The starting design is a 65-residue minibinder modelled against 50S ribosomal protein L17 from Termititenax.

Target sequence: MRHKYGYNKLHKPTDQRIAMLKSLAVAVFRHNRVETTEARAKELRKMVDGIITLVKKGDLSSRRRVISLLLGDKDLVKQLYAGKERFGKRSSGYSRLIQAGQRRGDAAKMVLFELVDAAA

Starting binder sequence: GEKPVISKEQLFAFLVQFRYLKKKNPGKSDEEIIYVVYENFKDLFGGYFADEEVLRELYEEVKKQ

Computed backbone of the complex, before any changes:
Amino acid sequence: MRHKYGYNKLHKPTDQRIAMLKSLAVAVFRHNRVETTEARAKELRKMVDGIITLVKKGDLSSRRRVISLLLGDKDLVKQLYAGKERFGKRSSGYSRLIQAGQRRGDAAKMVLFELVDAAA
Amino acid sequence: GEKPVISKEQLFAFLVQFRYLKKKNPGKSDEEIIYVVYENFKDLFGGYFADEEVLRELYEEVKKQ
């Protein structure tokens, strides 16, 4: 079966948004935080929560999915699995959004998206 | 204090996507890939600075790779 129609384009608009969110997720997991717009932070939270849920599930199919979501960054995925205890047993609440003011040019609300560890 | 044009973490996310798209599109120039990734990120960048200033900084950072 050939998939040439979908793969001859550089990117579809939806694929570009998803790729941008995946790259932000990589940045969050590697640097613990990223500044972004409030709108993008809400989307990012859903993706980050999903990735953490898959890491905690721990099976091979989940790990393959995490690798895909983190754009093939196998070293980062290895680090996430080695440190998965930081996320505890909770099912959500792995991030916080800290108000970072409004962007001057278009007044977009900016937030600092930051990972939080599970409570001790 | 005055914010930089692009934060360290935002630049990192940009470079992650740049490297990903470059790998998927080996026949495209760095400039072509930079414009595509910038388009994906412009709602994070454009309100701070003029597009030319942002693109110049991004181009210089890609050259360091």

The binder's first helix lies along the helical stretch of the target from Ala19 to His31 and reaches the strand residues Val34 and Glu35. Its second helix meets the target's Gln16, Met20, Thr36, Arg40 and Arg103. All structures and effects described here are computed predictions, and none has been measured experimentally.

Each trial makes one or more replacements in the parent sequence, meaning the best design so far, and is compared with it.

## Trial 1: Position 12

Would the F12L variant be expected to bind less well than the parent sequence?

Prediction: Yes, less well. In the first helix, the binder's Phe12 rests against the target's Val26, Ala27, Arg30 and His31. With leucine, no reliable binding arrangement emerges. Leucine is hydrophobic too, but probably cannot cover this patch as a broad, flat ring does.

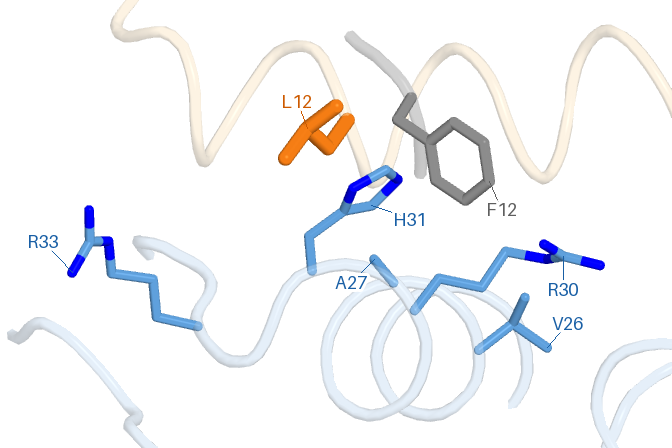
F12L near the target's Val26, Ala27, Arg30 and His31, with the old side chain gray, the new one orange and target residues blue. Dashes in these pictures mark polar contacts in a single prediction; the text counts only contacts that most of the models share.

## Trial 2: Position 13

Does A13T reduce the binder's predicted affinity?

Prediction: Yes, affinity seems to fall sharply. The binder's Ala13 sits against the target's Leu24, and its backbone hydrogen-bonds to the target's Ser23. The threonine variant cannot be placed with confidence. Where a helix approaches this closely, a branched side chain may not fit.

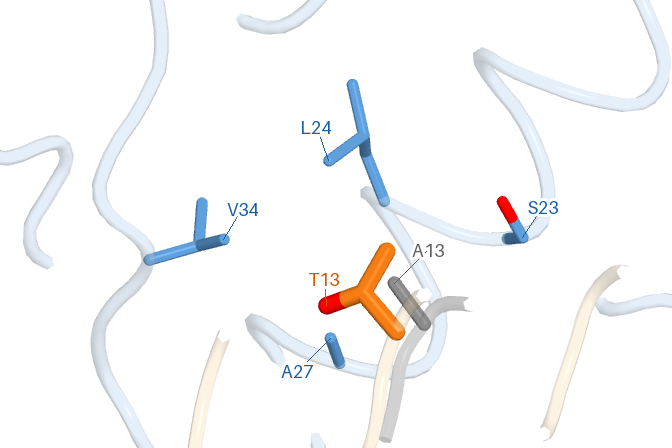
A13T beside the target's Ser23, Leu24, Ala27 and Val34.

## Trial 3: Positions 9, 20, 42 and 43

Does E9L/Y20E/K42R/D43M render the modelled binder less effective?

Prediction: Yes, far less effective. In the parent sequence, Glu9 meets the target's His31 and Val34, Tyr20 meets its Leu71, and Lys42 only grazes its Arg103. The binder's Asp43 forms a salt bridge with target Arg40 and a backbone-mediated hydrogen bond with target Arg103.

The variant has no dependable pose. Methionine cannot make the salt bridge, and glutamate is a poor partner for leucine, but no single replacement can be blamed.

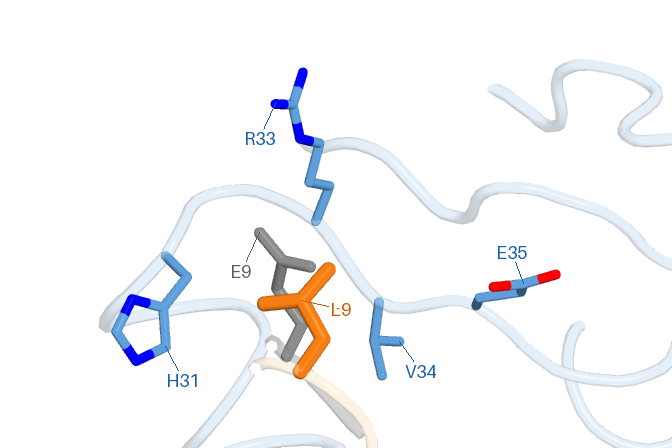
E9L with the target's His31, Arg33, Val34 and Glu35.

## Trial 4: Positions 3, 16, 40 and 48

Is K3V/V16R/N40Q/Y48W predicted to strengthen or weaken binding?

Prediction: It should weaken it greatly. The binder's Val16 lies against target Ser23 and Val26, its Asn40 against target Gln16 and Met20, and its Tyr48 against target Arg103. Its Lys3 has no lasting contact.

The modelled complex becomes uncertain. All the contacting side chains grow, so crowding is plausible, though their effects cannot be separated.

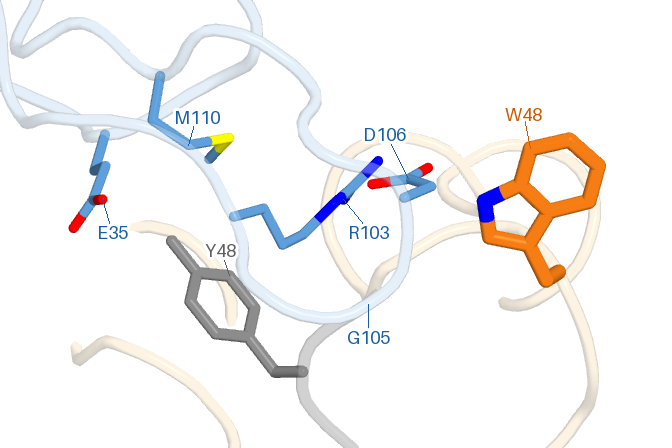
Y48W, with the variant overlaid on the earlier design's pose, near the target's Glu35, Arg103, Asp106 and Met110.

## Trial 5: Position 12

What is the predicted consequence of F12I for target engagement?

Prediction: Probably weaker engagement. As with leucine, no convincing pose remains once the binder's ring is taken from the target's Val26, Ala27, Arg30 and His31. The shared result suggests that this patch needs the size or flatness of phenylalanine as well as its hydrophobicity.

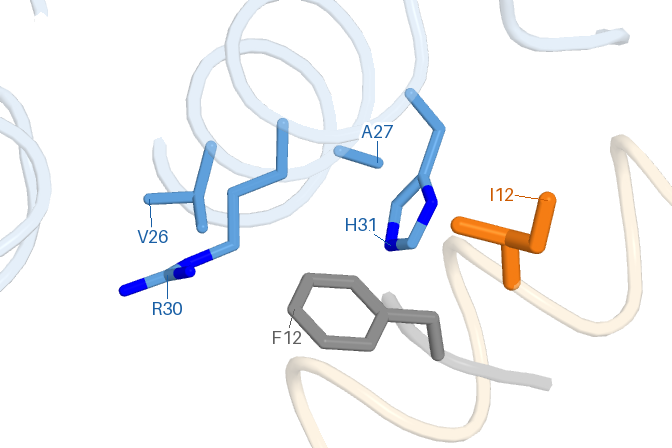
F12I next to the target's Val26, Ala27, Arg30 and His31.

## Trial 6: Positions 12, 13, 21 and 25

Would the F12I/A13Q/L21K/N25A variant be expected to bind less well than the parent sequence?

Prediction: Yes, much less well. The binder's Phe12 and Ala13 both face the target's helix, its loop residue Asn25 touches target Leu10, and its Leu21 makes no regular contact. The variant finds no clear placement. F12I is unfavorable alone, and the larger drop here suggests that the other replacements add to the cost.

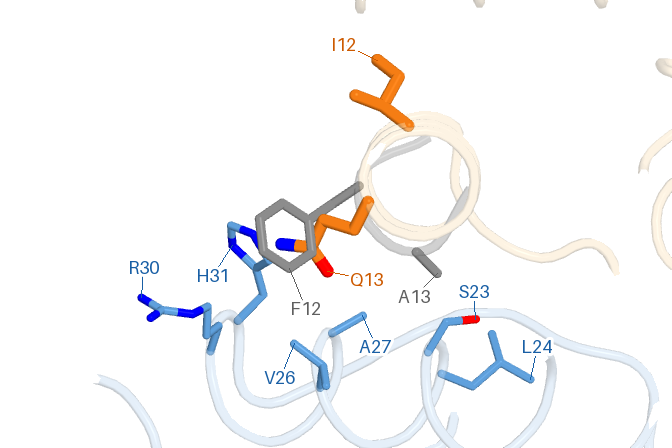
F12I/A13Q, with the variant overlaid on the earlier design's pose, beside the target's Ser23, Leu24, Val26, Ala27, Arg30 and His31.

## Trial 7: Position 45

Does F45E reduce the binder's predicted affinity?

Prediction: Yes, affinity seems to decrease. The binder's Phe45, in the second helix, merely brushes the target's Arg103, yet the glutamate variant lacks a reliable pose. So slight a contact does not explain the result. The ring may support the binder's own fold.

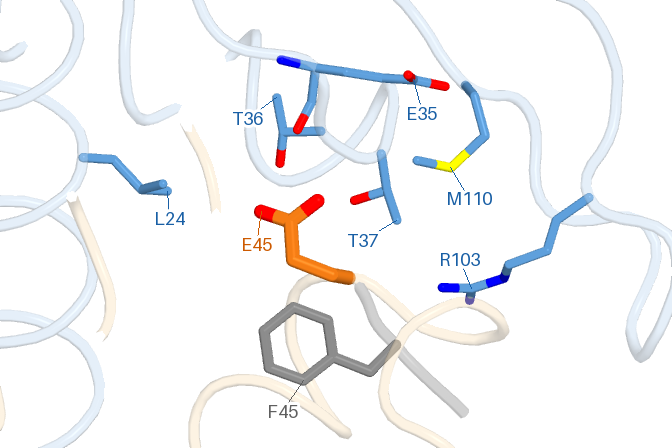
F45E, with the variant overlaid on the earlier design's pose, near the target's Leu24, Thr36, Arg103 and Met110.

## Trial 8: Position 13

Does A13S render the modelled binder less effective?

Prediction: Yes, far less effective. Serine adds only a hydroxyl to the binder's Ala13, but the fit against target Ser23 and Leu24 gives way to an uncertain complex. Branching therefore cannot be the whole problem with threonine. The site may reject extra bulk, a buried polar group, or both.

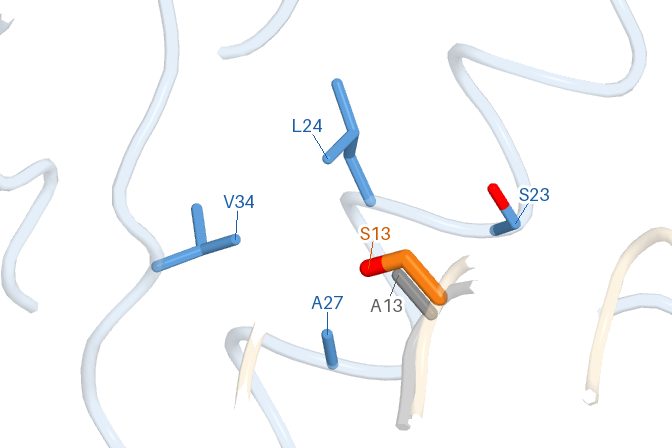
A13S with the target's Ser23, Leu24, Ala27 and Val34.

## Trial 9: Position 9

Is E9K predicted to strengthen or weaken binding?

Prediction: It should weaken it substantially. The binder's Glu9, early in the first helix, lies against the target's His31 and Val34, and the lysine variant has no trustworthy pose. With target Arg33 nearby, an acid probably suits this spot better than a base. That reading also fits trial 3, where leucine removes the charge alongside other replacements.

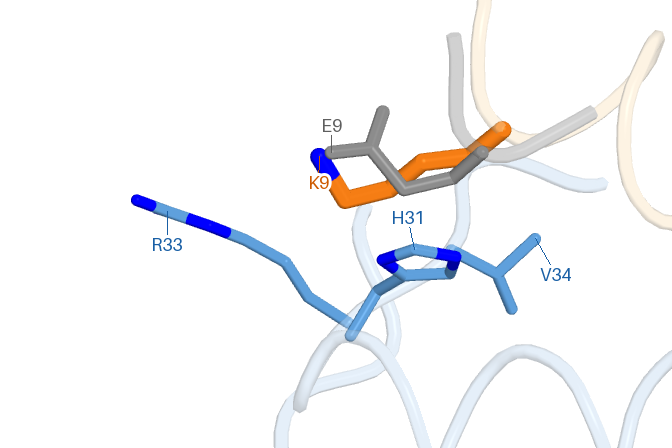
E9K near the target's His31, Arg33 and Val34.

## Trial 10: Position 13

What is the predicted consequence of A13Q for target engagement?

Prediction: Probably much weaker engagement. On its own, glutamine at the binder's close approach to target Ser23 and Leu24 leaves the complex unresolved, so it could account for much of the loss in trial 6. Threonine, serine and glutamine are all larger and more polar than alanine, which points to a tight, nonpolar space.

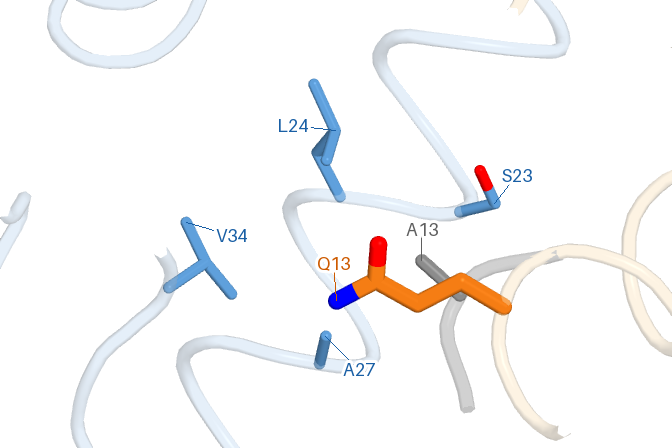
A13Q beside the target's Ser23, Leu24, Ala27 and Val34.

## Trial 11: Position 48

Would the Y48T variant be expected to bind less well than the parent sequence?

Prediction: No, about as well. The binder's loop residue Tyr48 leans on target Arg103, whereas threonine has no persistent contact. Elsewhere, the binder's Gln17 gains a hydrogen bond to the backbone of target Ala19, and its Asn40 loses touch with target Met20. The tyrosine appears dispensable, or these shifts offset its loss. The starting design remains the parent sequence.

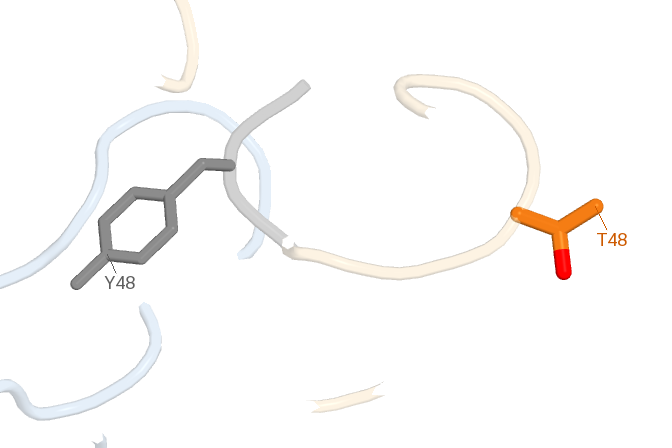
Y48T, with the old binder overlaid on the new pose and no target residue close enough to draw.

## Trial 12: Position 17

Does Q17F reduce the binder's predicted affinity?

Prediction: No, affinity seems to increase. In the first helix, the binder's Gln17 rests only on target Ala19, while phenylalanine spreads across target Gln16, Ala19 and Met20. The ring probably helps by covering more nonpolar surface. The binder's Asn40 also gains a hydrogen bond to target Gln16, and its Tyr48 loses contact with target Arg103. Q17F is carried forward.

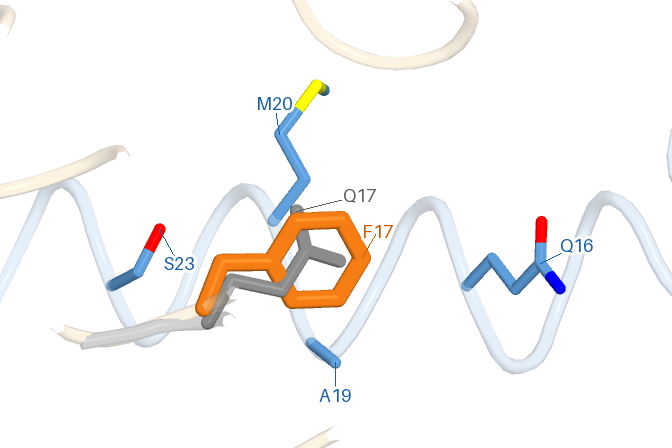
Q17F with the target's Gln16, Ala19, Met20 and Ser23.

## Trial 13: Position 44

Does L44I render the modelled binder less effective?

Prediction: No, more effective. In the parent sequence, Leu44 of the second helix touches the target's Met20 and Thr36. Isoleucine keeps Thr36 and trades Met20 for the target's Arg40. The side chains are equal in size, so the gain probably comes from shape, with branching nearer the backbone suiting this surface. L44I joins the parent sequence.

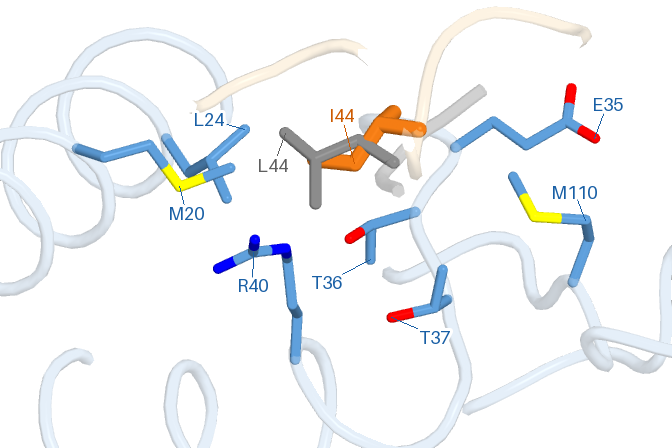
L44I among the target's Met20, Leu24, Thr36, Thr37 and Arg40.

## Trial 14: Position 49

Is F49M predicted to strengthen or weaken binding?

Prediction: Neither; it stays about the same. In this binder loop, neither phenylalanine nor methionine holds a steady contact with the target, which fits the lack of effect. The parent sequence keeps Phe49.

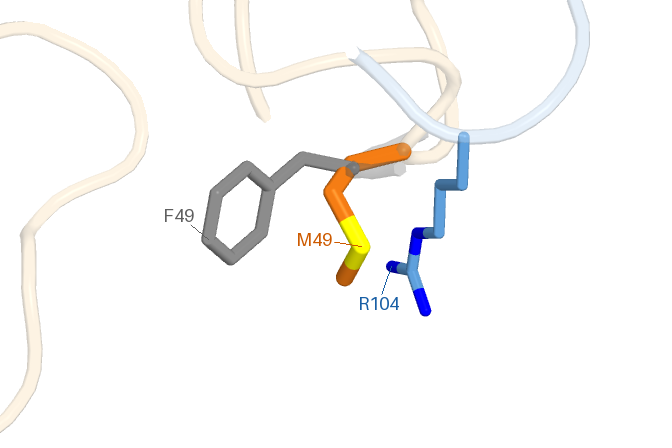
F49M with the target's Arg104.

## Trial 15: Position 16

What is the predicted consequence of V16I for target engagement?

Prediction: Probably weaker engagement. The binder's Val16 nestles against target Ser23 and Val26, but isoleucine keeps only Ser23. The binder's Asp43 also stops packing against target Arg40. The extra carbon may disturb a snug fit, in keeping with trial 4, which puts arginine here among other replacements. Val16 stays.

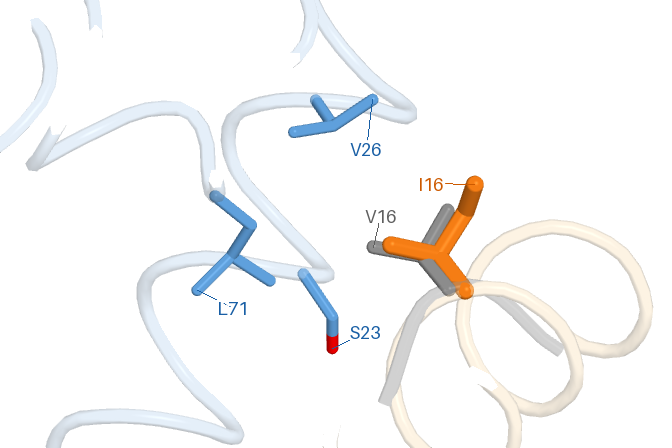
V16I near the target's Ser23, Val26 and Leu71.

## Trial 16: Positions 5, 37, 46 and 50

Would the V5E/V37A/G46A/A50P variant be expected to bind less well than the parent sequence?

Prediction: No, it should bind better. Binder positions 5 and 50, in loops, and 37, in the second helix, have no consistent target contact before or after. Position 46 just skims target Arg103 as either glycine or alanine.

The contacts do not explain the gain. Alanine favors helices more than glycine does, and proline can stiffen a loop, so the binder may hold its shape better. All four replacements are carried forward, with none individually credited.

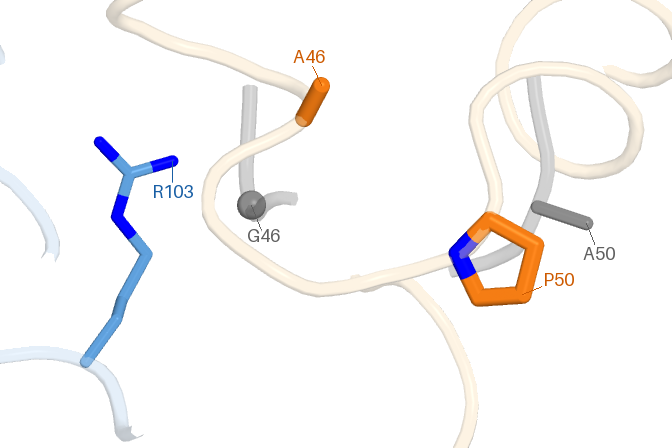
G46A/A50P with the target's Arg103.

## Trial 17: Position 56

Does R56K reduce the binder's predicted affinity?

Prediction: No, affinity seems steady. Position 56 is in the binder's third helix, and neither arginine nor lysine engages the target there. The positive charge is also preserved, so little change is unsurprising. The parent sequence keeps Arg56.

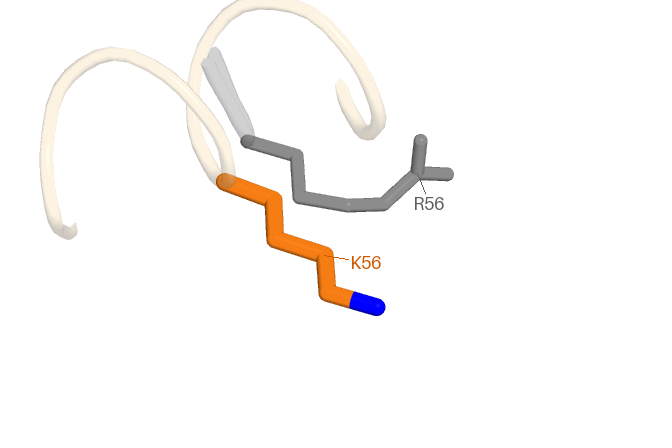
R56K, with no target residue near enough to be drawn.

## The resulting design

The best design comes from trial 16 and carries V5E/Q17F/V37A/L44I/G46A/A50P. It is predicted to bind far better than the starting design, with a confidently modelled interface.

Final binder sequence: GEKPEISKEQLFAFLVFFRYLKKKNPGKSDEEIIYVAYENFKDIFAGYFPDEEVLRELYEEVKKQ

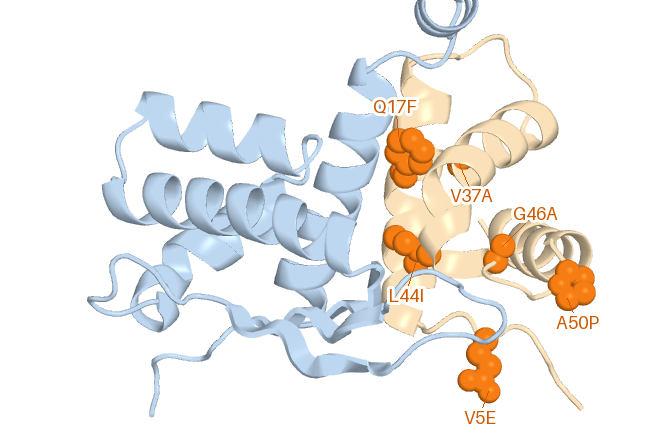
The whole final complex, with the target pale blue, the binder pale orange and side chains that differ from the start as orange spheres.

## What does this target want from a binder?

On the binder's first helix, the predictions favor large rings alongside small, closely fitted side chains. Phe12 covers the target's Val26, Ala27, Arg30 and His31, and Phe17 covers its Gln16, Ala19 and Met20. Between them, the binder's Ala13 fits against target Ser23 and Leu24, and its Val16 against target Ser23 and Val26. The binder's acidic Glu9 is favored beside target His31 and Arg33.

On the second helix, the predictions favor isoleucine at position 44, which in the final model touches the target's Met20, Leu24, Thr36 and Arg40. The binder's Asp43 forms a salt bridge with target Arg40, and its Gln10 and Asn40 hydrogen-bond to the target's Glu35 backbone and Gln16, respectively. Its Tyr20 lies against target Ala19 and Leu71, and its Phe41 against target Met20. These last five binder residues are never replaced alone, so their individual value is unknown.

The predictions argue against lysine at binder position 9, leucine or isoleucine at 12, larger polar residues at 13, extra bulk at 16 and glutamate at 45. Positions 48, 49 and 56 tolerate the single replacements tried, and changes with little or no target contact can still improve predicted binding when made together.